A binder for this site on the sulfate transporter/anti-sigma-factor antagonist (STAS) domain from Rhodospirillales must cover greasy patches of helix while accommodating the charged side chains and loop backbone around them. Burying nonpolar surface generally favors association, but any polar group that loses its water needs a new partner.

The target sequence: MARAPTVVIGFTGAATIRQADDIARQLKQALESSDRIEVDCSGLTEVDVAFIQLILAACKSAEAAGKVLSLSAPAGGALLEILTICGAQDGSRAQFWLEGRTA

The starting minibinder, 77 residues long: SFKSLMELLEELEFEYDWDKKIVKLRISEKIKKKLEETGEFEIIESEKGFVKVKLKSAKSLVKLHKKIYELYKEENS

In silico complex, binder last:
Amino acid sequence: MARAPTVVIGFTGAATIRQADDIARQLKQALESSDRIEVDCSGLTEVDVAFIQLILAACKSAEAAGKVLSLSAPAGGALLEILTICGAQDGSRAQFWLEGRTA
Amino acid sequence: SFKSLMELLEELEFEYDWDKKIVKLRISEKIKKKLEETGEFEIIESEKGFVKVKLKSAKSLVKLHKKIYELYKEENS
Repeated sequence: MARAPTVVIGFTGAATIRQADDIARQLKQALESSDRIEVDCSGLTEVDVAFIQLILAACKSAEAAGKVLSLSAPAGGALLEILTICGAQDGSRAQFWLEGRTA
Repeated sequence: SFKSLMELLEELEFEYDWDKKIVKLRISEKIKKKLEETGEFEIIESEKGFVKVKLKSAKSLVKLHKKIYELYKEENS
């Protein structure tokens, strides 16, 4: 029996409200195509709260569908800066952002 | 009340329908009433403790979250 493939979505450059529709399209496609989604944020240089909101929405959609969505690596750089401002270390999903993999 | 934006974002969104662009939000009745009074968003279903909002785009989802955060902050100021 073949293992279900993991879909990897890479985000590079800017992930802000200006890219929200493009980010949403990519997340939707990944959620439709696999039960296992990894989000690679290592190429991000500019992030605002829009990216965080869309990733959280995707996490909740994955959970509702019995799917797994995770970051490929712990948040760093511009993503970590925004998460710190938003208080991610105090949130219920701190491990998702700061440790990356869900299991 | 929420201590941070992250706490709100984690609790607010219950489920988003990516095809229909309908978001189900867990919000208090007081905030729901204030949101309805703005007239800015198309509320298509309203029940105890949550609403469903029809959105035009992913940008609208971001704007909705920002507005709700502002309303919660006003309540706690």

All structures and binding effects here are a prediction model's estimates, and none has been measured.

At the outset, binder helix 1 lies against target V49, I52, Q53, L56 and the stretch from C86 to S92. A binder loop presents W18 to the target's helices, while binder helix 3 meets target I17, A20, D21, A50 and Q53. Each candidate is compared with the parent sequence, the best design so far. Residues belong to the binder unless labelled as the target's.

Should the binder carry Y16->H, its predicted affinity will fall. Y16, on strand 1, only grazes target S61, whereas histidine makes a backbone hydrogen bond with it. Contacts also appear elsewhere, so the interface does not explain the decline.

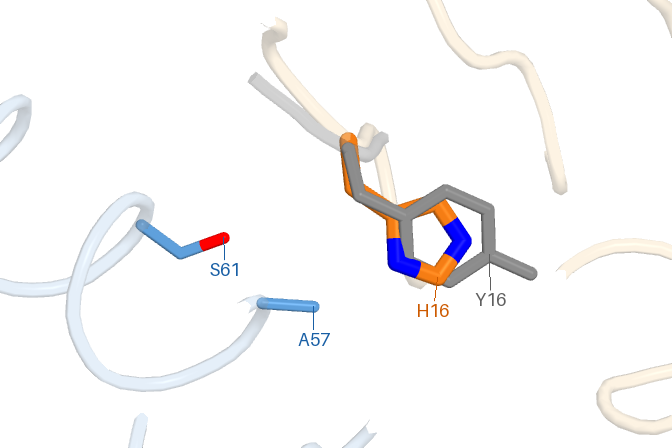
Y16->H near target A57 and S61, with the old side chain gray, the new one orange and target residues blue. The close-ups each come from a single predicted structure, whose polar contacts are dashed; the text goes by what most predictions agree on, which may be fewer bonds.

The D19->S/V62->A candidate is predicted to bind about as strongly as the parent sequence, which is retained. In the loop, serine gives up a salt bridge to target K28 but also removes a negative charge near target E32, and these effects may cancel. On helix 3, alanine keeps valine's contact with target A50 while losing target I17 and Q53.

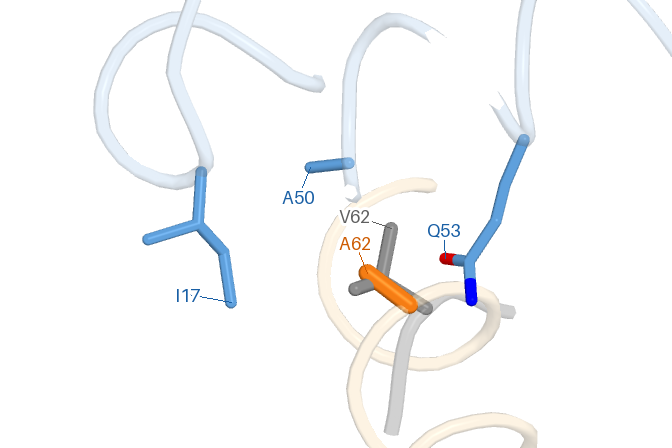
V62->A with target I17, A50 and Q53.

Binding-wise, the W18->E/V62->G candidate is severely impaired in the model. W18 normally nestles among target A24, L27, K28, L31, A57 and A58 and hydrogen-bonds to target S61. Glutamate instead lies beside the like-charged target D21, glycine makes no lasting contact, and the binder shifts position. Losing the buried ring is a likely cause, though the substitutions are not separated.

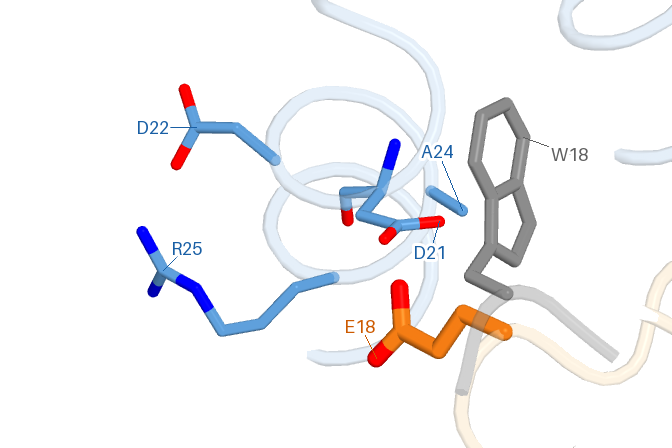
W18->E with target D21, D22, A24 and R25, the old binder overlaid on the new pose.

With L12->R/V62->N in place, the binder is expected to underperform the parent sequence by a wide margin. Position 12, on helix 1, goes from brushing target K60 to a backbone hydrogen bond with it. Asparagine keeps valine's neighbors and adds a hydrogen bond to target Q53. Dehydrating an amide beside target I17 and A50 may cost more than that bond returns, but arginine could also be responsible.

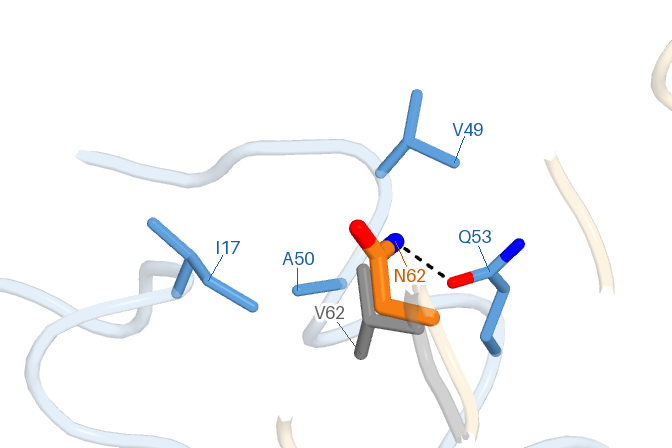
V62->N with target I17, V49, A50 and Q53.

Modeling suggests that, upon A58->I, the binder roughly retains its affinity. Alanine on helix 3 touches target A20 and makes a backbone hydrogen bond to target D21. Isoleucine lacks that bond but reaches target A24 and L54 as well, while L5 leaves target V49. The trade appears even, and the parent sequence stays.

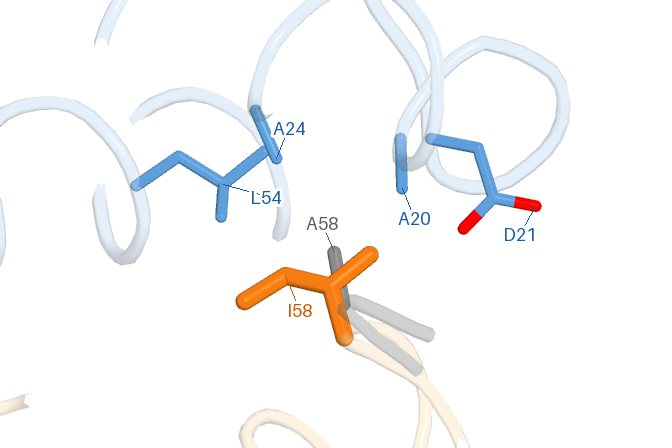
A58->I among target A20, D21, A24 and L54.

Candidate F14->L behaves as an improved binder in the prediction. F14, on strand 1, skims target K60, and leucine has no consistent target contact. Direct interactions cannot account for the gain; perhaps the smaller side chain lets nearby residues settle differently. This becomes the parent sequence.

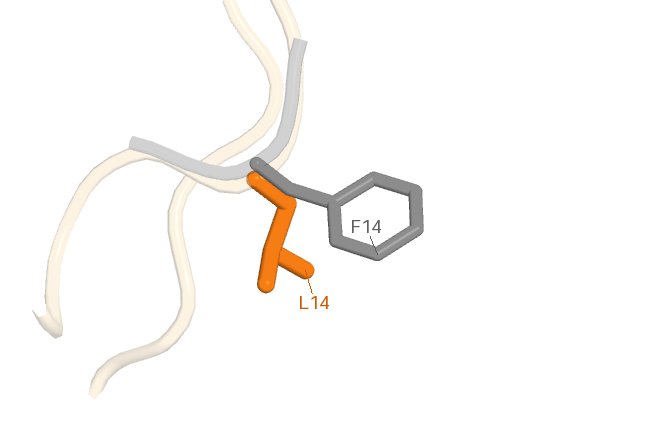
F14->L, with no target residue close enough to be drawn.

Should the binder carry H65->F, its computed affinity will drop. Both rings rest against target Q53 from helix 3, but phenylalanine has no polar atoms to offer that amide. Farther away, E10 and E13 lose their backbone hydrogen bonds to target K60, so the cost may be indirect.

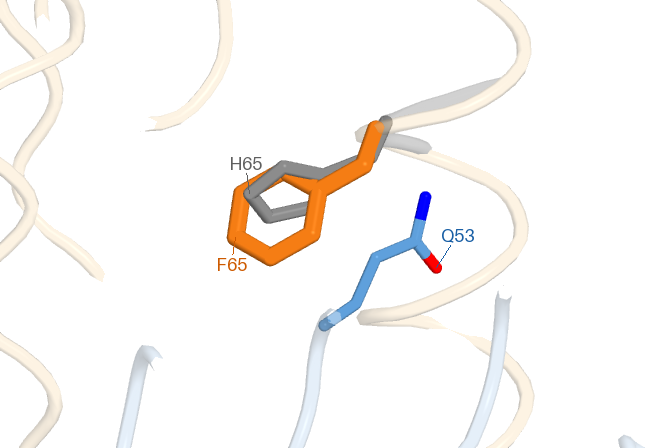
H65->F beside target Q53.

The L5->E/E13->D candidate is predicted to bind less strongly than the parent sequence. Glutamate loosens the hold that L5, on helix 1, has on target V49 and C86. In the loop, the shorter aspartate loses E13's contact with target A57 and its backbone hydrogen bond to target K60. Either loss could contribute.

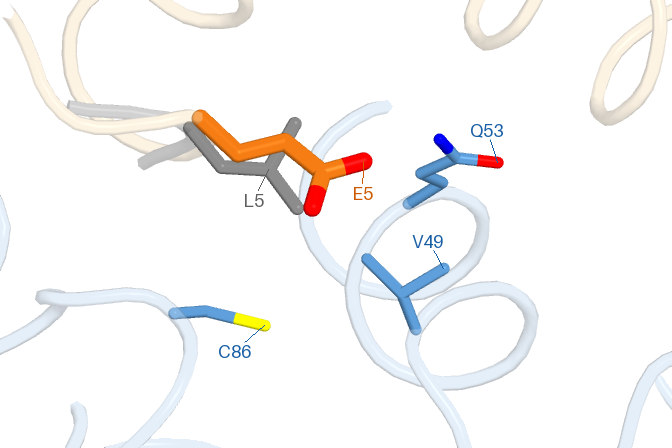
L5->E with target V49, Q53 and C86.

Binding-wise, the L5->W/A58->K candidate is predicted to be greatly impaired. The parent sequence has L5 against target V49 and C86 and A58 against target A20, but the model cannot place this variant reliably. Crowding at either site is conceivable, though there are no trustworthy new contacts to interpret.

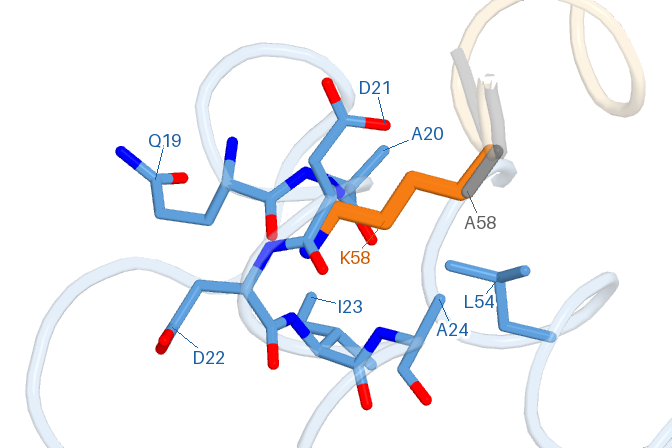
A58->K overlaid on the earlier design's pose, with nearby target residues including A20, D21, A24 and L54.

With E13->A/H65->F in place, the binder underperforms the parent sequence in the model. Alanine keeps only a faint touch on target A57 and K60, losing the backbone hydrogen bond, while phenylalanine again lies against target Q53. Since H65->F is unfavorable alone, the decline cannot be assigned to E13->A.

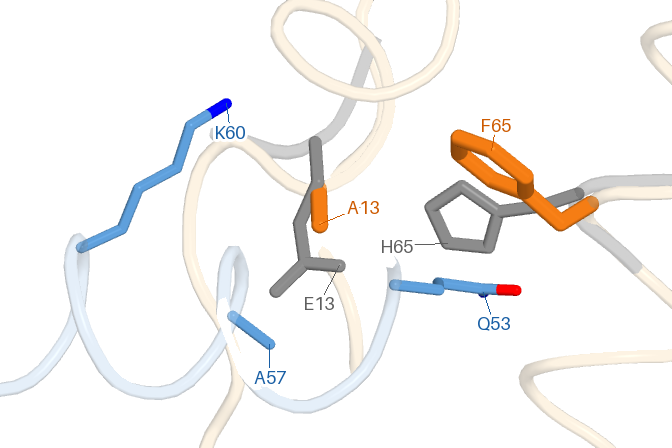
E13->A/H65->F with target Q53, A57 and K60.

Modeling suggests that, upon M6->Y/L9->E, the binder loses affinity. M6, on helix 1, fits against target I52, C86, G87 and A88, its backbone hydrogen-bonded to that of target C86. Tyrosine gains a hydrogen bond to target W97 but loses the backbone pairing, and L5 disengages. Glutamate preserves L9's contacts with target Q53 and K60. A rigid ring or an added charge could be unsettling the helix.

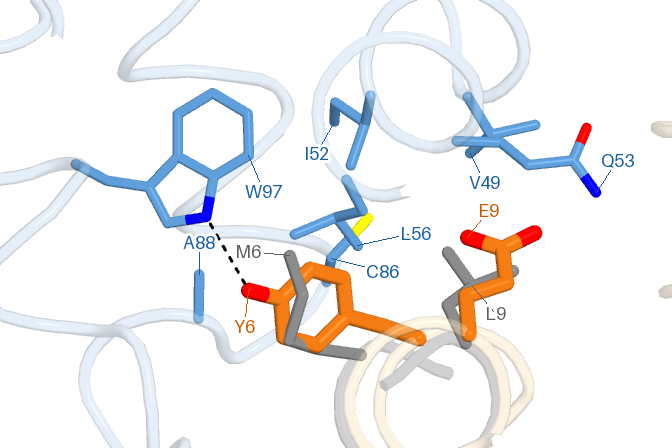
M6->Y/L9->E with target V49, I52, Q53, L56, C86, A88 and W97.

Candidate E10->A/E13->D behaves as a badly compromised binder in the prediction. From helix 1, E10 hydrogen-bonds to the backbone of target S92 and R93 and to the S92 side chain, and makes a backbone hydrogen bond with target K60. Alanine keeps none of these, and D13 loses steady contact too. Dismantling this polar network probably explains much of the fall.

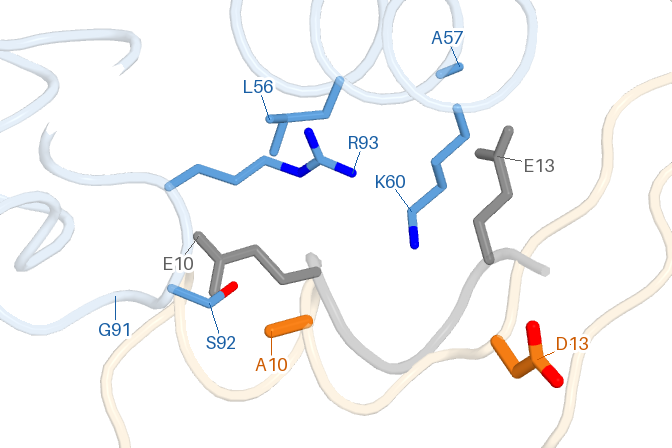
E10->A/E13->D with target L56, A57, K60, G91, S92 and R93.

Should the binder carry S57->K, its predicted affinity will fall steeply. This loop serine sits at the edge of target D21. Lysine presses against that aspartate without forming a salt bridge, and L5 loses target V49. The contacts hardly explain so large an effect, but serine can cap the start of a helix, and may do so for helix 3.

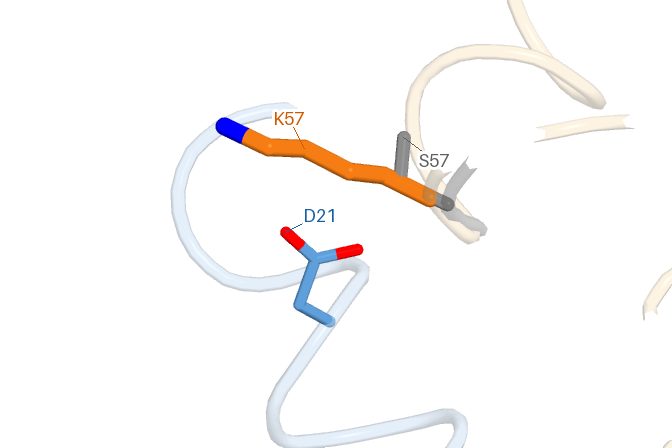
S57->K beside target D21.

The M6->K/E7->K candidate is predicted to bind far less strongly than the parent sequence. K6 abandons target I52, C86 and A88, lying instead by target G87 and D90. K7 loses glutamate's marginal contact with target D90, and E10 loses hydrogen bonds to target K60 and S92. A charged side chain seems a poor replacement for methionine in this nonpolar niche, although K7 may share the blame.

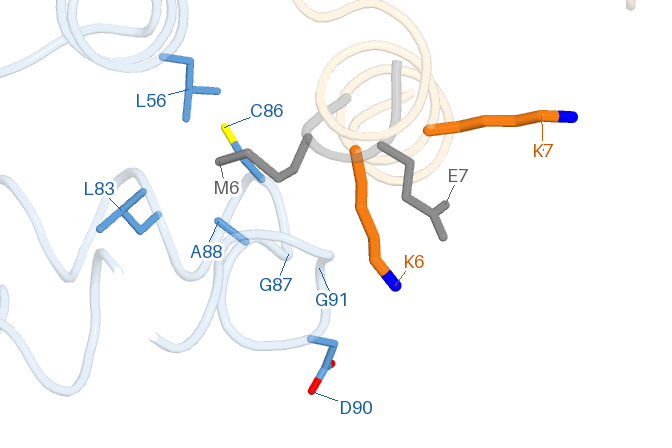
M6->K/E7->K with target L56, L83, C86, G87, A88, D90 and G91.

Binding-wise, the E7->L candidate is computed to be impaired. Glutamate on helix 1 only brushes target D90, and leucine does little more with target D90 and G91. Removing a potential charge repulsion thus brings no net benefit, and these sparse contacts leave the decline unexplained.

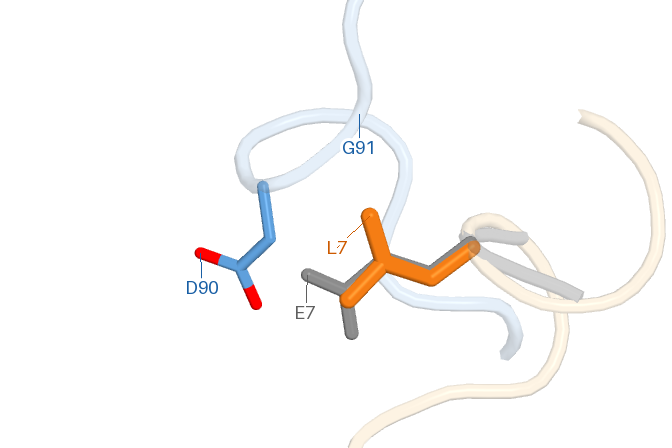
E7->L near target D90 and G91.

With E10->S in place, the binder is expected to underperform the parent sequence. Serine can form hydrogen bonds, yet it makes only glancing contact with target K60, S92 and R93, where glutamate is bonded. Together with the alanine candidate, this suggests that the target's loop calls for glutamate's reach and carboxylate.

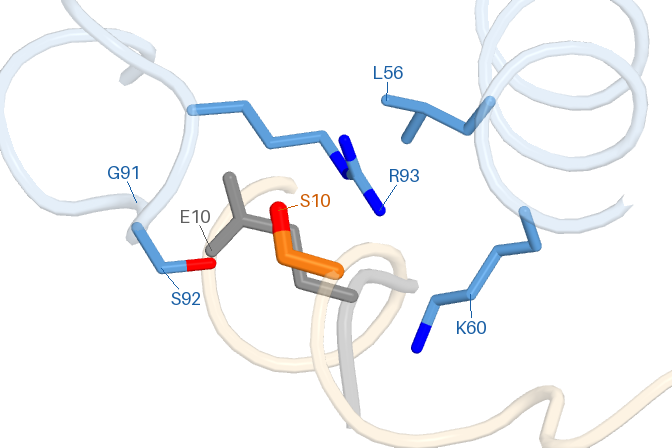
E10->S with target L56, K60, G91, S92 and R93.

Modeling suggests that, upon K63->S, the binder loses affinity. K63 on helix 3 leans against target I17, whereas serine makes no stable contact. Lysine's hydrocarbon stem probably supplies useful nonpolar surface, and serine is also a poorer helix former.

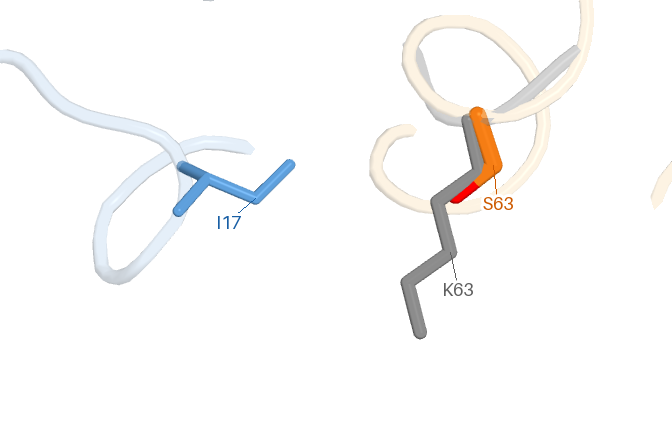
K63->S near target I17.

Candidate E7->H/K59->W behaves as a much weaker binder in the prediction. Histidine loses the light contact with target D90. On helix 3, tryptophan still meets target I17 but lacks K59's backbone hydrogen bond to target D21. K63 and L5 both lose their partners, hinting that the bulky ring disturbs the fit, though its effect is not isolated.

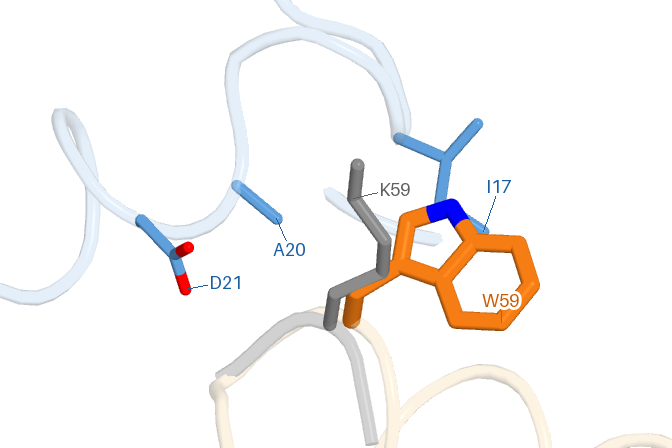
K59->W with target I17, A20 and D21.

Should the binder carry L5->R/L8->F, its predicted affinity will rise. Arginine keeps leucine's contacts with target V49 and C86, presumably through its long stem. Position 8, also on helix 1, has no sustained target contact before or after. L9 now reaches target V49 and E10 reaches target L56, suggesting a better-seated helix, but neither substitution can be credited alone. Both are carried forward.

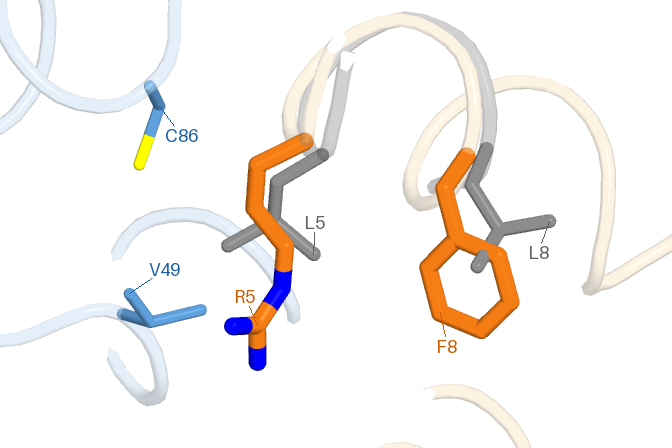
L5->R/L8->F with target V49 and C86.

The best design overall is L5->R/L8->F/F14->L. It is predicted to bind far better than the starting design, with a confidently modeled interface.

The final sequence: SFKSRMEFLEELELEYDWDKKIVKLRISEKIKKKLEETGEFEIIESEKGFVKVKLKSAKSLVKLHKKIYELYKEENS

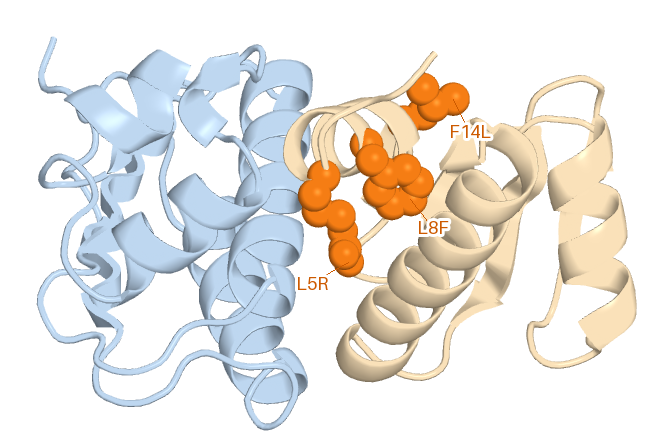
The final complex, with the target pale blue, the binder pale orange and side chains that differ from the start as orange spheres.

For this target, the predictions favor a large aromatic at binder position 18, among target A24, L27, L31, A57 and A58, and a flexible nonpolar side chain such as methionine at 6, against target I52 and C86. They favor glutamate at 10 for the target's S92–R93 loop, the best-supported polar requirement. Position 5 appears to need a stem that covers target V49 and C86, and can end in a positive charge. On helix 3, the preferred residues are small or branched nonpolar ones at 58 and 62, lysines at 59 and 63 beside target I17, and histidine at 65 against target Q53. Leucine at 14, and possibly phenylalanine at 8, seem to help without steady target contact.

The predictions disfavor shortening E10 or K63, as well as histidine at 16, leucine at 7, lysine at 57 and phenylalanine at 65. More tentatively, because the evidence comes from paired substitutions, they argue against charge at 6 or 18, shortening E13, and tryptophan at 5 or 59. An extra hydrogen bond or a nearby opposite charge is not enough to raise predicted affinity here; the favored designs keep the nonpolar anchors and the E10 network intact.